Engineer: The surface this nanobody covers is a patch of strands and loops on a Rieske [2Fe-2S] domain-containing protein from Paenibacillus.

The target sequence is MVWNLVAREGEIAPGKAKLVQVDNKQIGIFYEGNKYYAILNICPHFHAEICKGHVTGTLICHSFEEYEMRHDELVLRCPWHHWEFAMDSGKAVIPSIKQRLKIYEVKVEDGNVFVAV

The starting binder is QVQLVESGGGLVQAGGSLRLSCAASGNISSYLGVGWYRQTPGSQRELVATIGLSGGYGAGNTNYVDSVKGRFTISGDNAKNTVYLQMSSLKPEDTAVYYCNLIQRGSDEYDYDFYWGQGTQVTVSS

Analyst: No measurement backs the structures or binding outcomes here; all are computed. Mutations are always in the binder, and each round builds on the running best.

Engineer: If Leu32Asn + Ile103Phe + Asp111Glu goes into the binder, is the complex more or less stable?

Analyst: Far less stable, by prediction. Originally, CDR1's Leu32 rests on target His47, while in CDR3 Ile103 meets target Ile42 and Asp111 forms a salt bridge with target Lys25. The variant cannot be placed reliably, and no single mutation can be blamed.

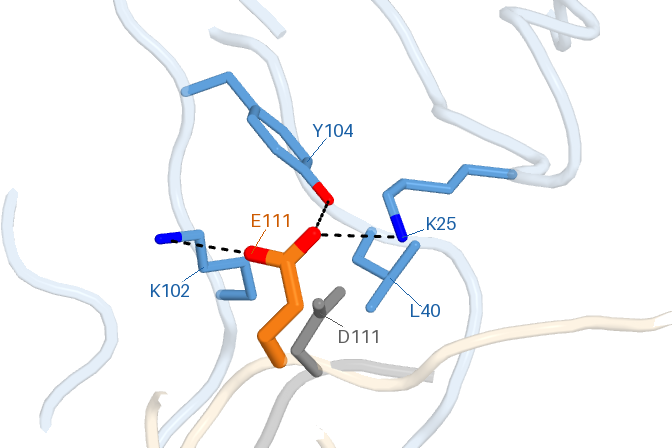
Asp111Glu near target Lys25 and Lys102, with the old side chain gray, the new one orange and target residues blue. Throughout, dashed lines are the polar contacts of just the one model drawn; the text goes by what most predictions agree on, which may be fewer bonds.

Engineer: Is the binder worse after Tyr110Pro + Tyr112Asp + Phe114Thr in CDR3?

Analyst: Yes, it is predicted to bind far worse. Tyr110 lies against target Arg100, and Tyr112 and Phe114 cover target Leu40 and Ile42. No dependable pose remains, plausibly because small polar groups replace rings over a hydrophobic patch, though proline may also distort the loop.

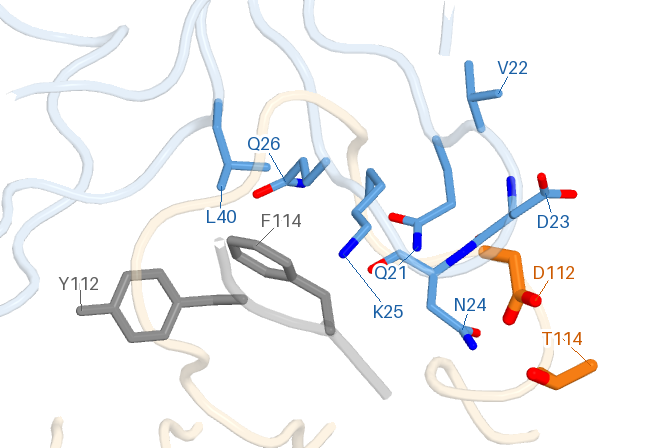
Phe114Thr + Tyr112Asp, laid onto the earlier pose, near target Asn24, Lys25 and Leu40.

Engineer: Any binding penalty from Val34Ala + Gly56Ser + Tyr110Ile?

Analyst: None; it's a predicted bonus, and this becomes the running best. Position 110 gives up a hydrogen bond to the backbone of target Lys98 but now touches target Lys102 as well as Arg100, whose long hydrocarbon stems may suit isoleucine. Elsewhere, binder Gln44 gains contact with target Leu19, and binder Tyr57 with target His47. Positions 34 and 56 make no lasting contact before or after, but could contribute indirectly.

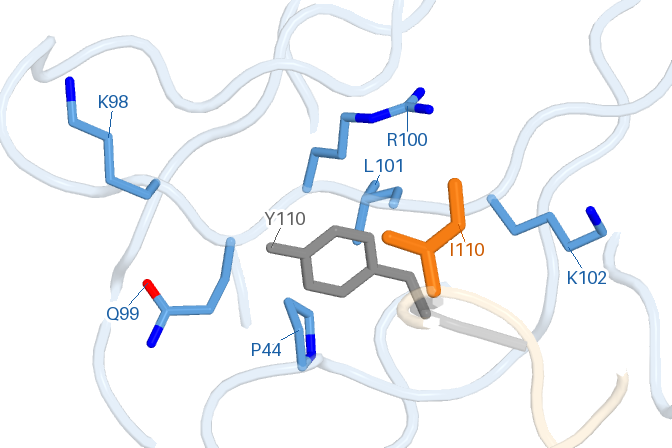
Tyr110Ile beside target Lys98, Arg100 and Lys102.

Engineer: With Asp113Asn, is the complex more or less stable?

Analyst: About equally stable in the model, so Asp113 stays. This CDR3 position keeps touching target Asn24, while its salt bridge to target Lys25 becomes a hydrogen bond. A neutral polar partner apparently suffices.

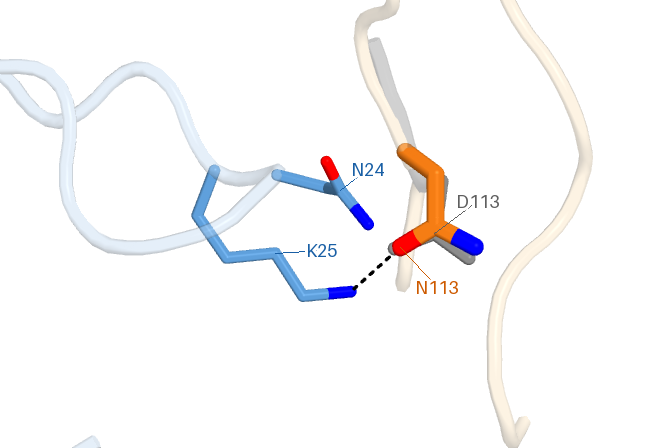
Asp113Asn beside target Asn24 and Lys25.

Engineer: Does Asp113Gln + Phe114Met + Tyr115Leu make a worse binder than the running best?

Analyst: Yes, far worse, as computed. All three original residues contact target Asn24, and Phe114 also spreads across target Lys25, Gln26, Leu40 and Ile42. The variant has no convincing placement; losing neighboring rings may unsettle this stretch, but the effects cannot be separated.

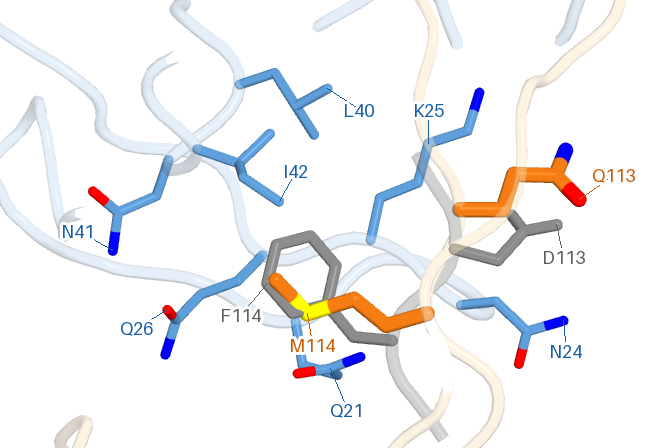
Phe114Met + Asp113Gln near target Asn24, Lys25 and Ile42.

Engineer: Any penalty from Gly106Glu?

Analyst: Yes, a large predicted penalty. Gly106 in CDR3 only grazes target Lys25, yet with glutamate the binding pose becomes uncertain. That faint contact doesn't explain it; the loop may need glycine's small size or backbone freedom.

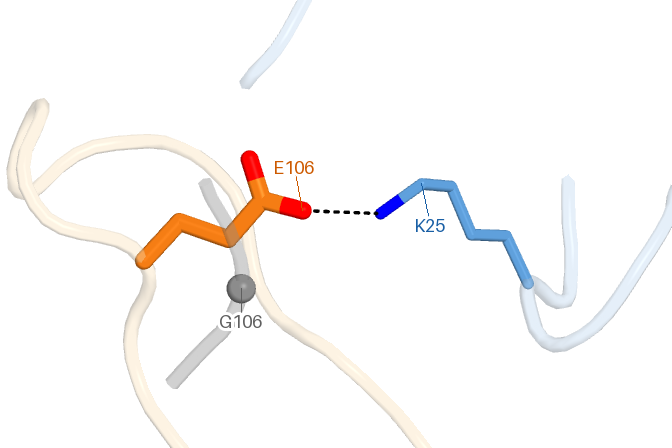
Gly106Glu near target Lys25.

Engineer: Would Tyr112Asp + Phe114Asn + Tyr115Ser leave the complex more or less stable?

Analyst: Far less stable, the prediction says, with no trustworthy pose. The rings covering target Leu40 and Ile42 go, along with the one against target Asn24. Small polar replacements probably bury that surface poorly.

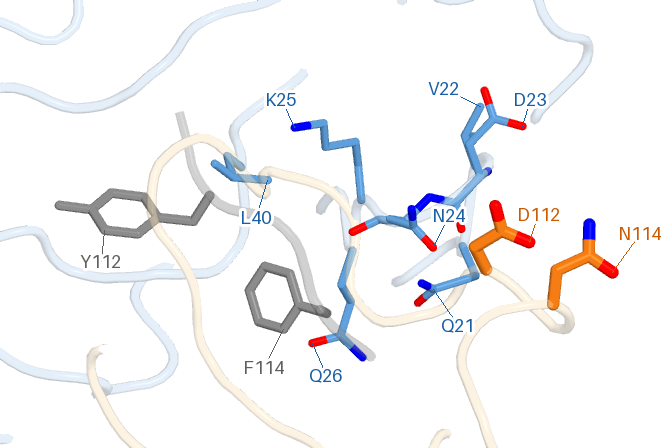
Phe114Asn + Tyr112Asp, laid onto the earlier pose, near target Asn24, Gln26 and Leu40.

Engineer: Is the binder worse after Leu32Ile + Ile110Leu + Phe114Met?

Analyst: Yes, it is expected to bind worse. Met114 keeps the backbone hydrogen bond with target Asn24 and still touches Ile42, but loses the ring's packing against target Lys25, Gln26 and Leu40. Leu110 keeps isoleucine's partners, Ile32 reaches target His47, and hydrogen bonds elsewhere come and go. The missing flat ring is the likeliest cause, though this round doesn't isolate it.

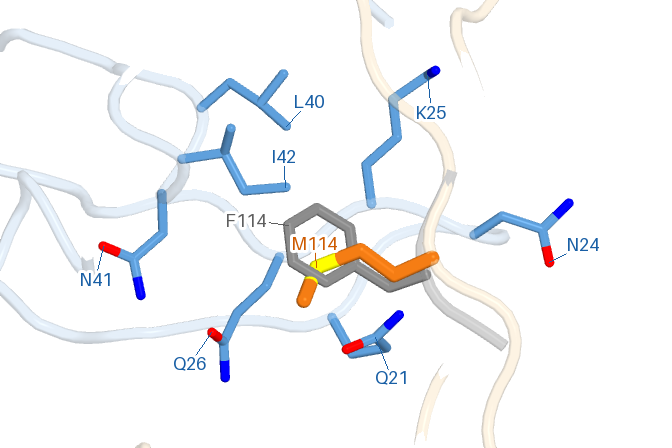
Phe114Met among target Lys25, Gln26, Leu40 and Ile42.

Engineer: Does Gly106Trp carry a binding penalty?

Analyst: Yes, a large one in the model. Glycine's glancing contact with target Lys25 gives way to a complex with no settled arrangement. The bulky indole may crowd or reshape CDR3.

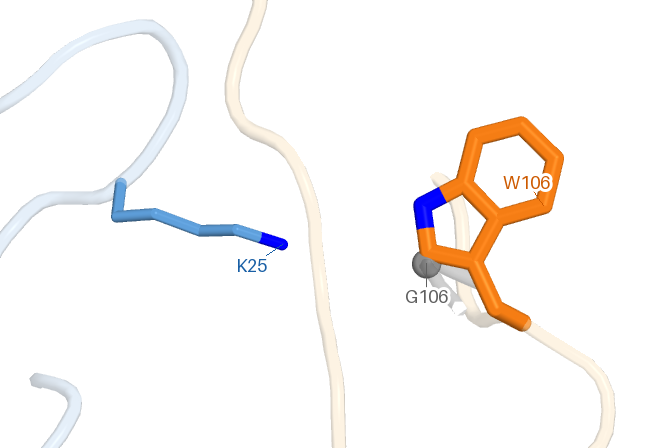
Gly106Trp near target Lys25.

Engineer: And with Gly106Asp, is the complex more or less stable?

Analyst: Far less stable by prediction, again without a reliable pose, despite the opposite charge on nearby target Lys25. A short acid, a longer acid and an aromatic all fare alike, which suggests the loop depends on glycine itself.

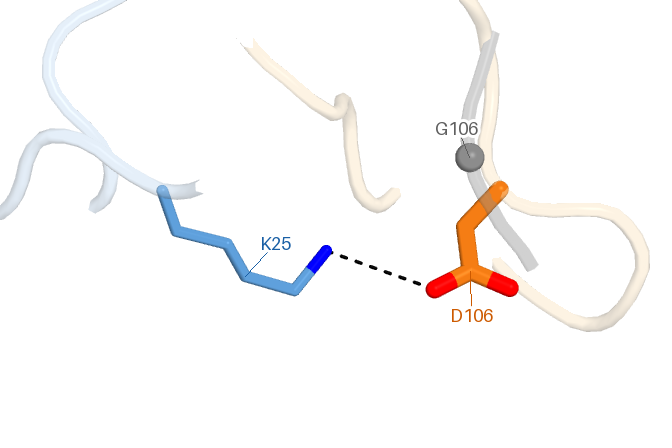
Gly106Asp near target Lys25.

Engineer: Is the binder worse with Tyr57Ser in CDR2?

Analyst: No, predicted binding is about the same, and the running best stands. Tyr57 leans on target Ile42 and His47, whereas serine holds no steady contact. The tyrosine's packing seems to add little overall.

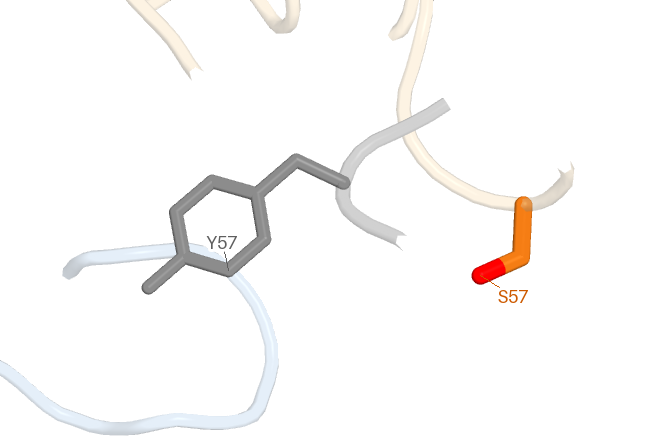
Tyr57Ser, with the old binder laid onto the new pose and no target residue close enough to draw.

Engineer: Any penalty from Tyr57Trp?

Analyst: None; it's a computed bonus, and Trp57 joins the running best. It meets the same target residues, Ile42 and His47, so the partners alone don't explain the gain. Since serine roughly matches tyrosine, perhaps only the broader indole buries enough surface to matter.

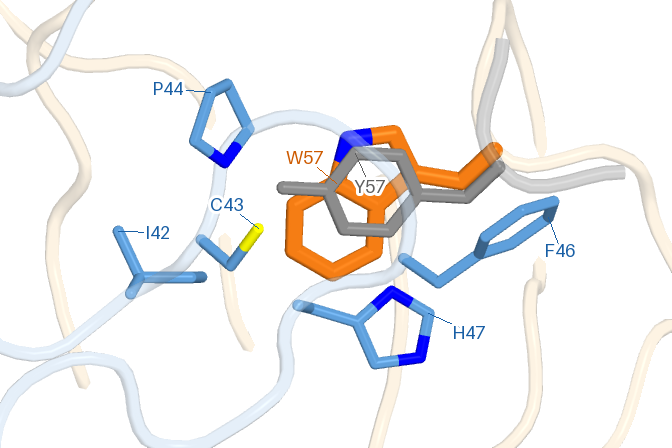
Tyr57Trp beside target Ile42, Phe46 and His47.

Engineer: If Thr50Ser + Ile110Tyr + Tyr115Trp goes in, is the complex more or less stable?

Analyst: Far less stable, as modelled. CDR2's Thr50 both hydrogen-bonds to and nestles against target His47; serine does neither and merely brushes target Trp80. Tyr110 regains the backbone of target Lys98 but loses Lys102, Trp115 still meets target Asn24, and binder Gln44 lets go of target Ala17 and Lys18. The losses at 50 and 110 are both plausible causes.

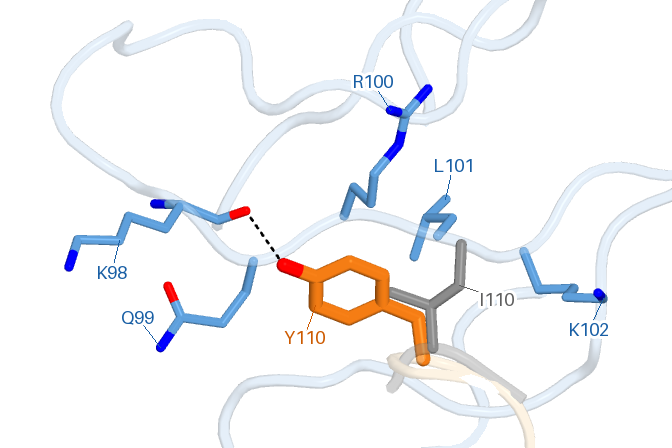
Ile110Tyr beside target Lys98, Arg100 and Lys102.

Engineer: Does Tyr115Phe make the binder worse?

Analyst: No, it is predicted to bind about the same, so the running best is unchanged. Either ring sits against target Asn24, suggesting the hydroxyl is dispensable.

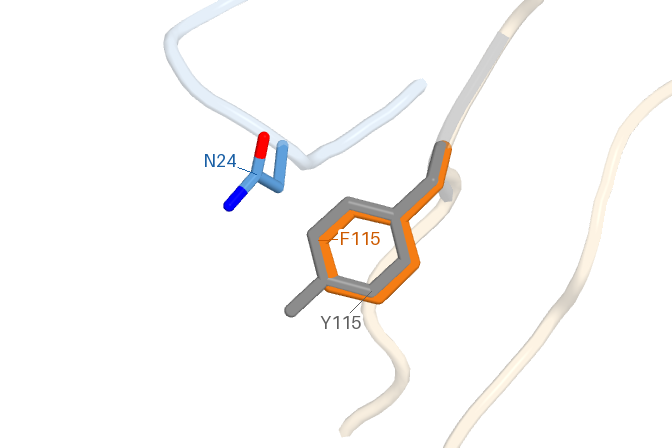
Tyr115Phe beside target Asn24.

Engineer: Any binding penalty from Gly33Leu + Ile110Leu + Tyr115Phe?

Analyst: None; it's a predicted bonus, and all three are carried forward. In CDR1, Leu33 reaches target His47, where glycine has no steady contact. New hydrogen bonds join binder Trp57 to the backbone of target His45 and binder Asn63 to target His47. Positions 110 and 115 keep their partners, so a snugger fit around His47 may be responsible, though Leu33 is not tested alone.

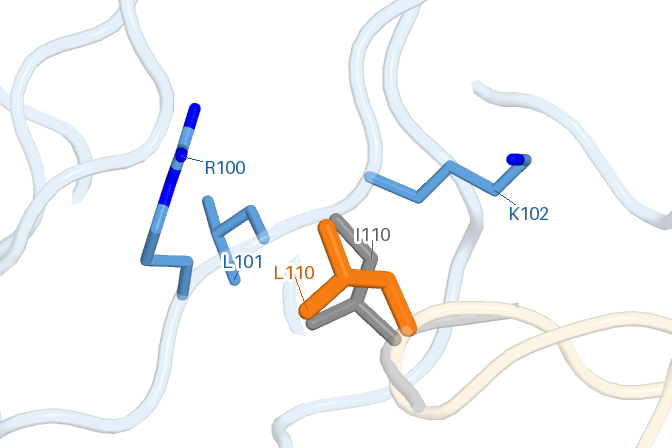
Ile110Leu beside target Arg100 and Lys102.

Engineer: Would Thr50Asp + Ile103Tyr + Leu110Tyr make the complex more or less stable?

Analyst: Far less stable by computation, with no credible pose. A charge replaces the threonine against target His47, and large rings replace aliphatic side chains against target Ile42, Arg100 and Lys102. Charge burial or crowding could each contribute.

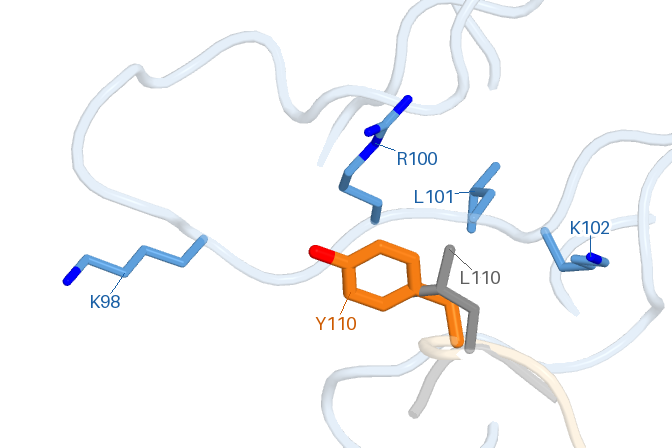
Leu110Tyr near target Lys98, Arg100 and Lys102.

Engineer: Is the binder worse after Ile103Thr + Tyr112Val + Phe114Gly?

Analyst: Yes, predicted binding is far worse. All three original side chains converge on target Ile42, and the two rings also cover target Leu40. Shrinking them together probably hollows out the interface, and no clear pose emerges.

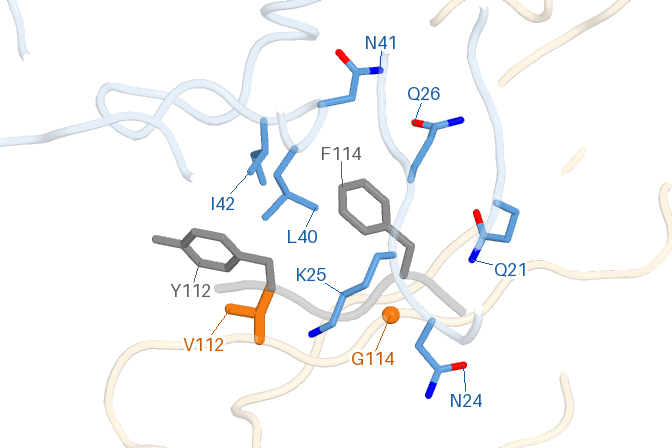
Phe114Gly + Tyr112Val, laid onto the earlier pose, near target Leu40 and Ile42.

Engineer: Which design comes out best overall?

Analyst: The one carrying Gly33Leu + Val34Ala + Gly56Ser + Tyr57Trp + Tyr110Leu + Tyr115Phe. It is predicted to bind far better than the start, with a confidently modelled interface.

Its sequence is QVQLVESGGGLVQAGGSLRLSCAASGNISSYLLAGWYRQTPGSQRELVATIGLSGSWGAGNTNYVDSVKGRFTISGDNAKNTVYLQMSSLKPEDTAVYYCNLIQRGSDELDYDFFWGQGTQVTVSS

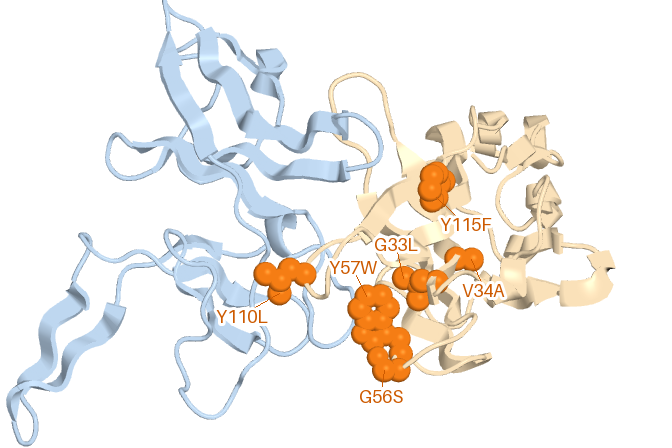
The whole final complex, with the target pale blue, the binder pale orange and side chains that differ from the start as orange spheres.

Engineer: So what does this target want from a binder?

Analyst: The predictions favor hydrophobic cover for target Leu40 and Ile42, supplied by binder Ile103, Tyr112 and Phe114, with the backbone of 114 bonded to target Asn24. Around target His47 they favor tryptophan at binder position 57 and, on evidence from combined mutations, leucine at 33 and threonine at 50. Leucine or isoleucine at 110 appears to suit target Arg100 and Lys102.

There is latitude at binder position 113, for aspartate or asparagine, and at 115, for tyrosine or phenylalanine. The predictions argue against replacing Gly106 or stripping the rings from 112 and 114. Designs with an aromatic at 103 also fare poorly, although always alongside other mutations.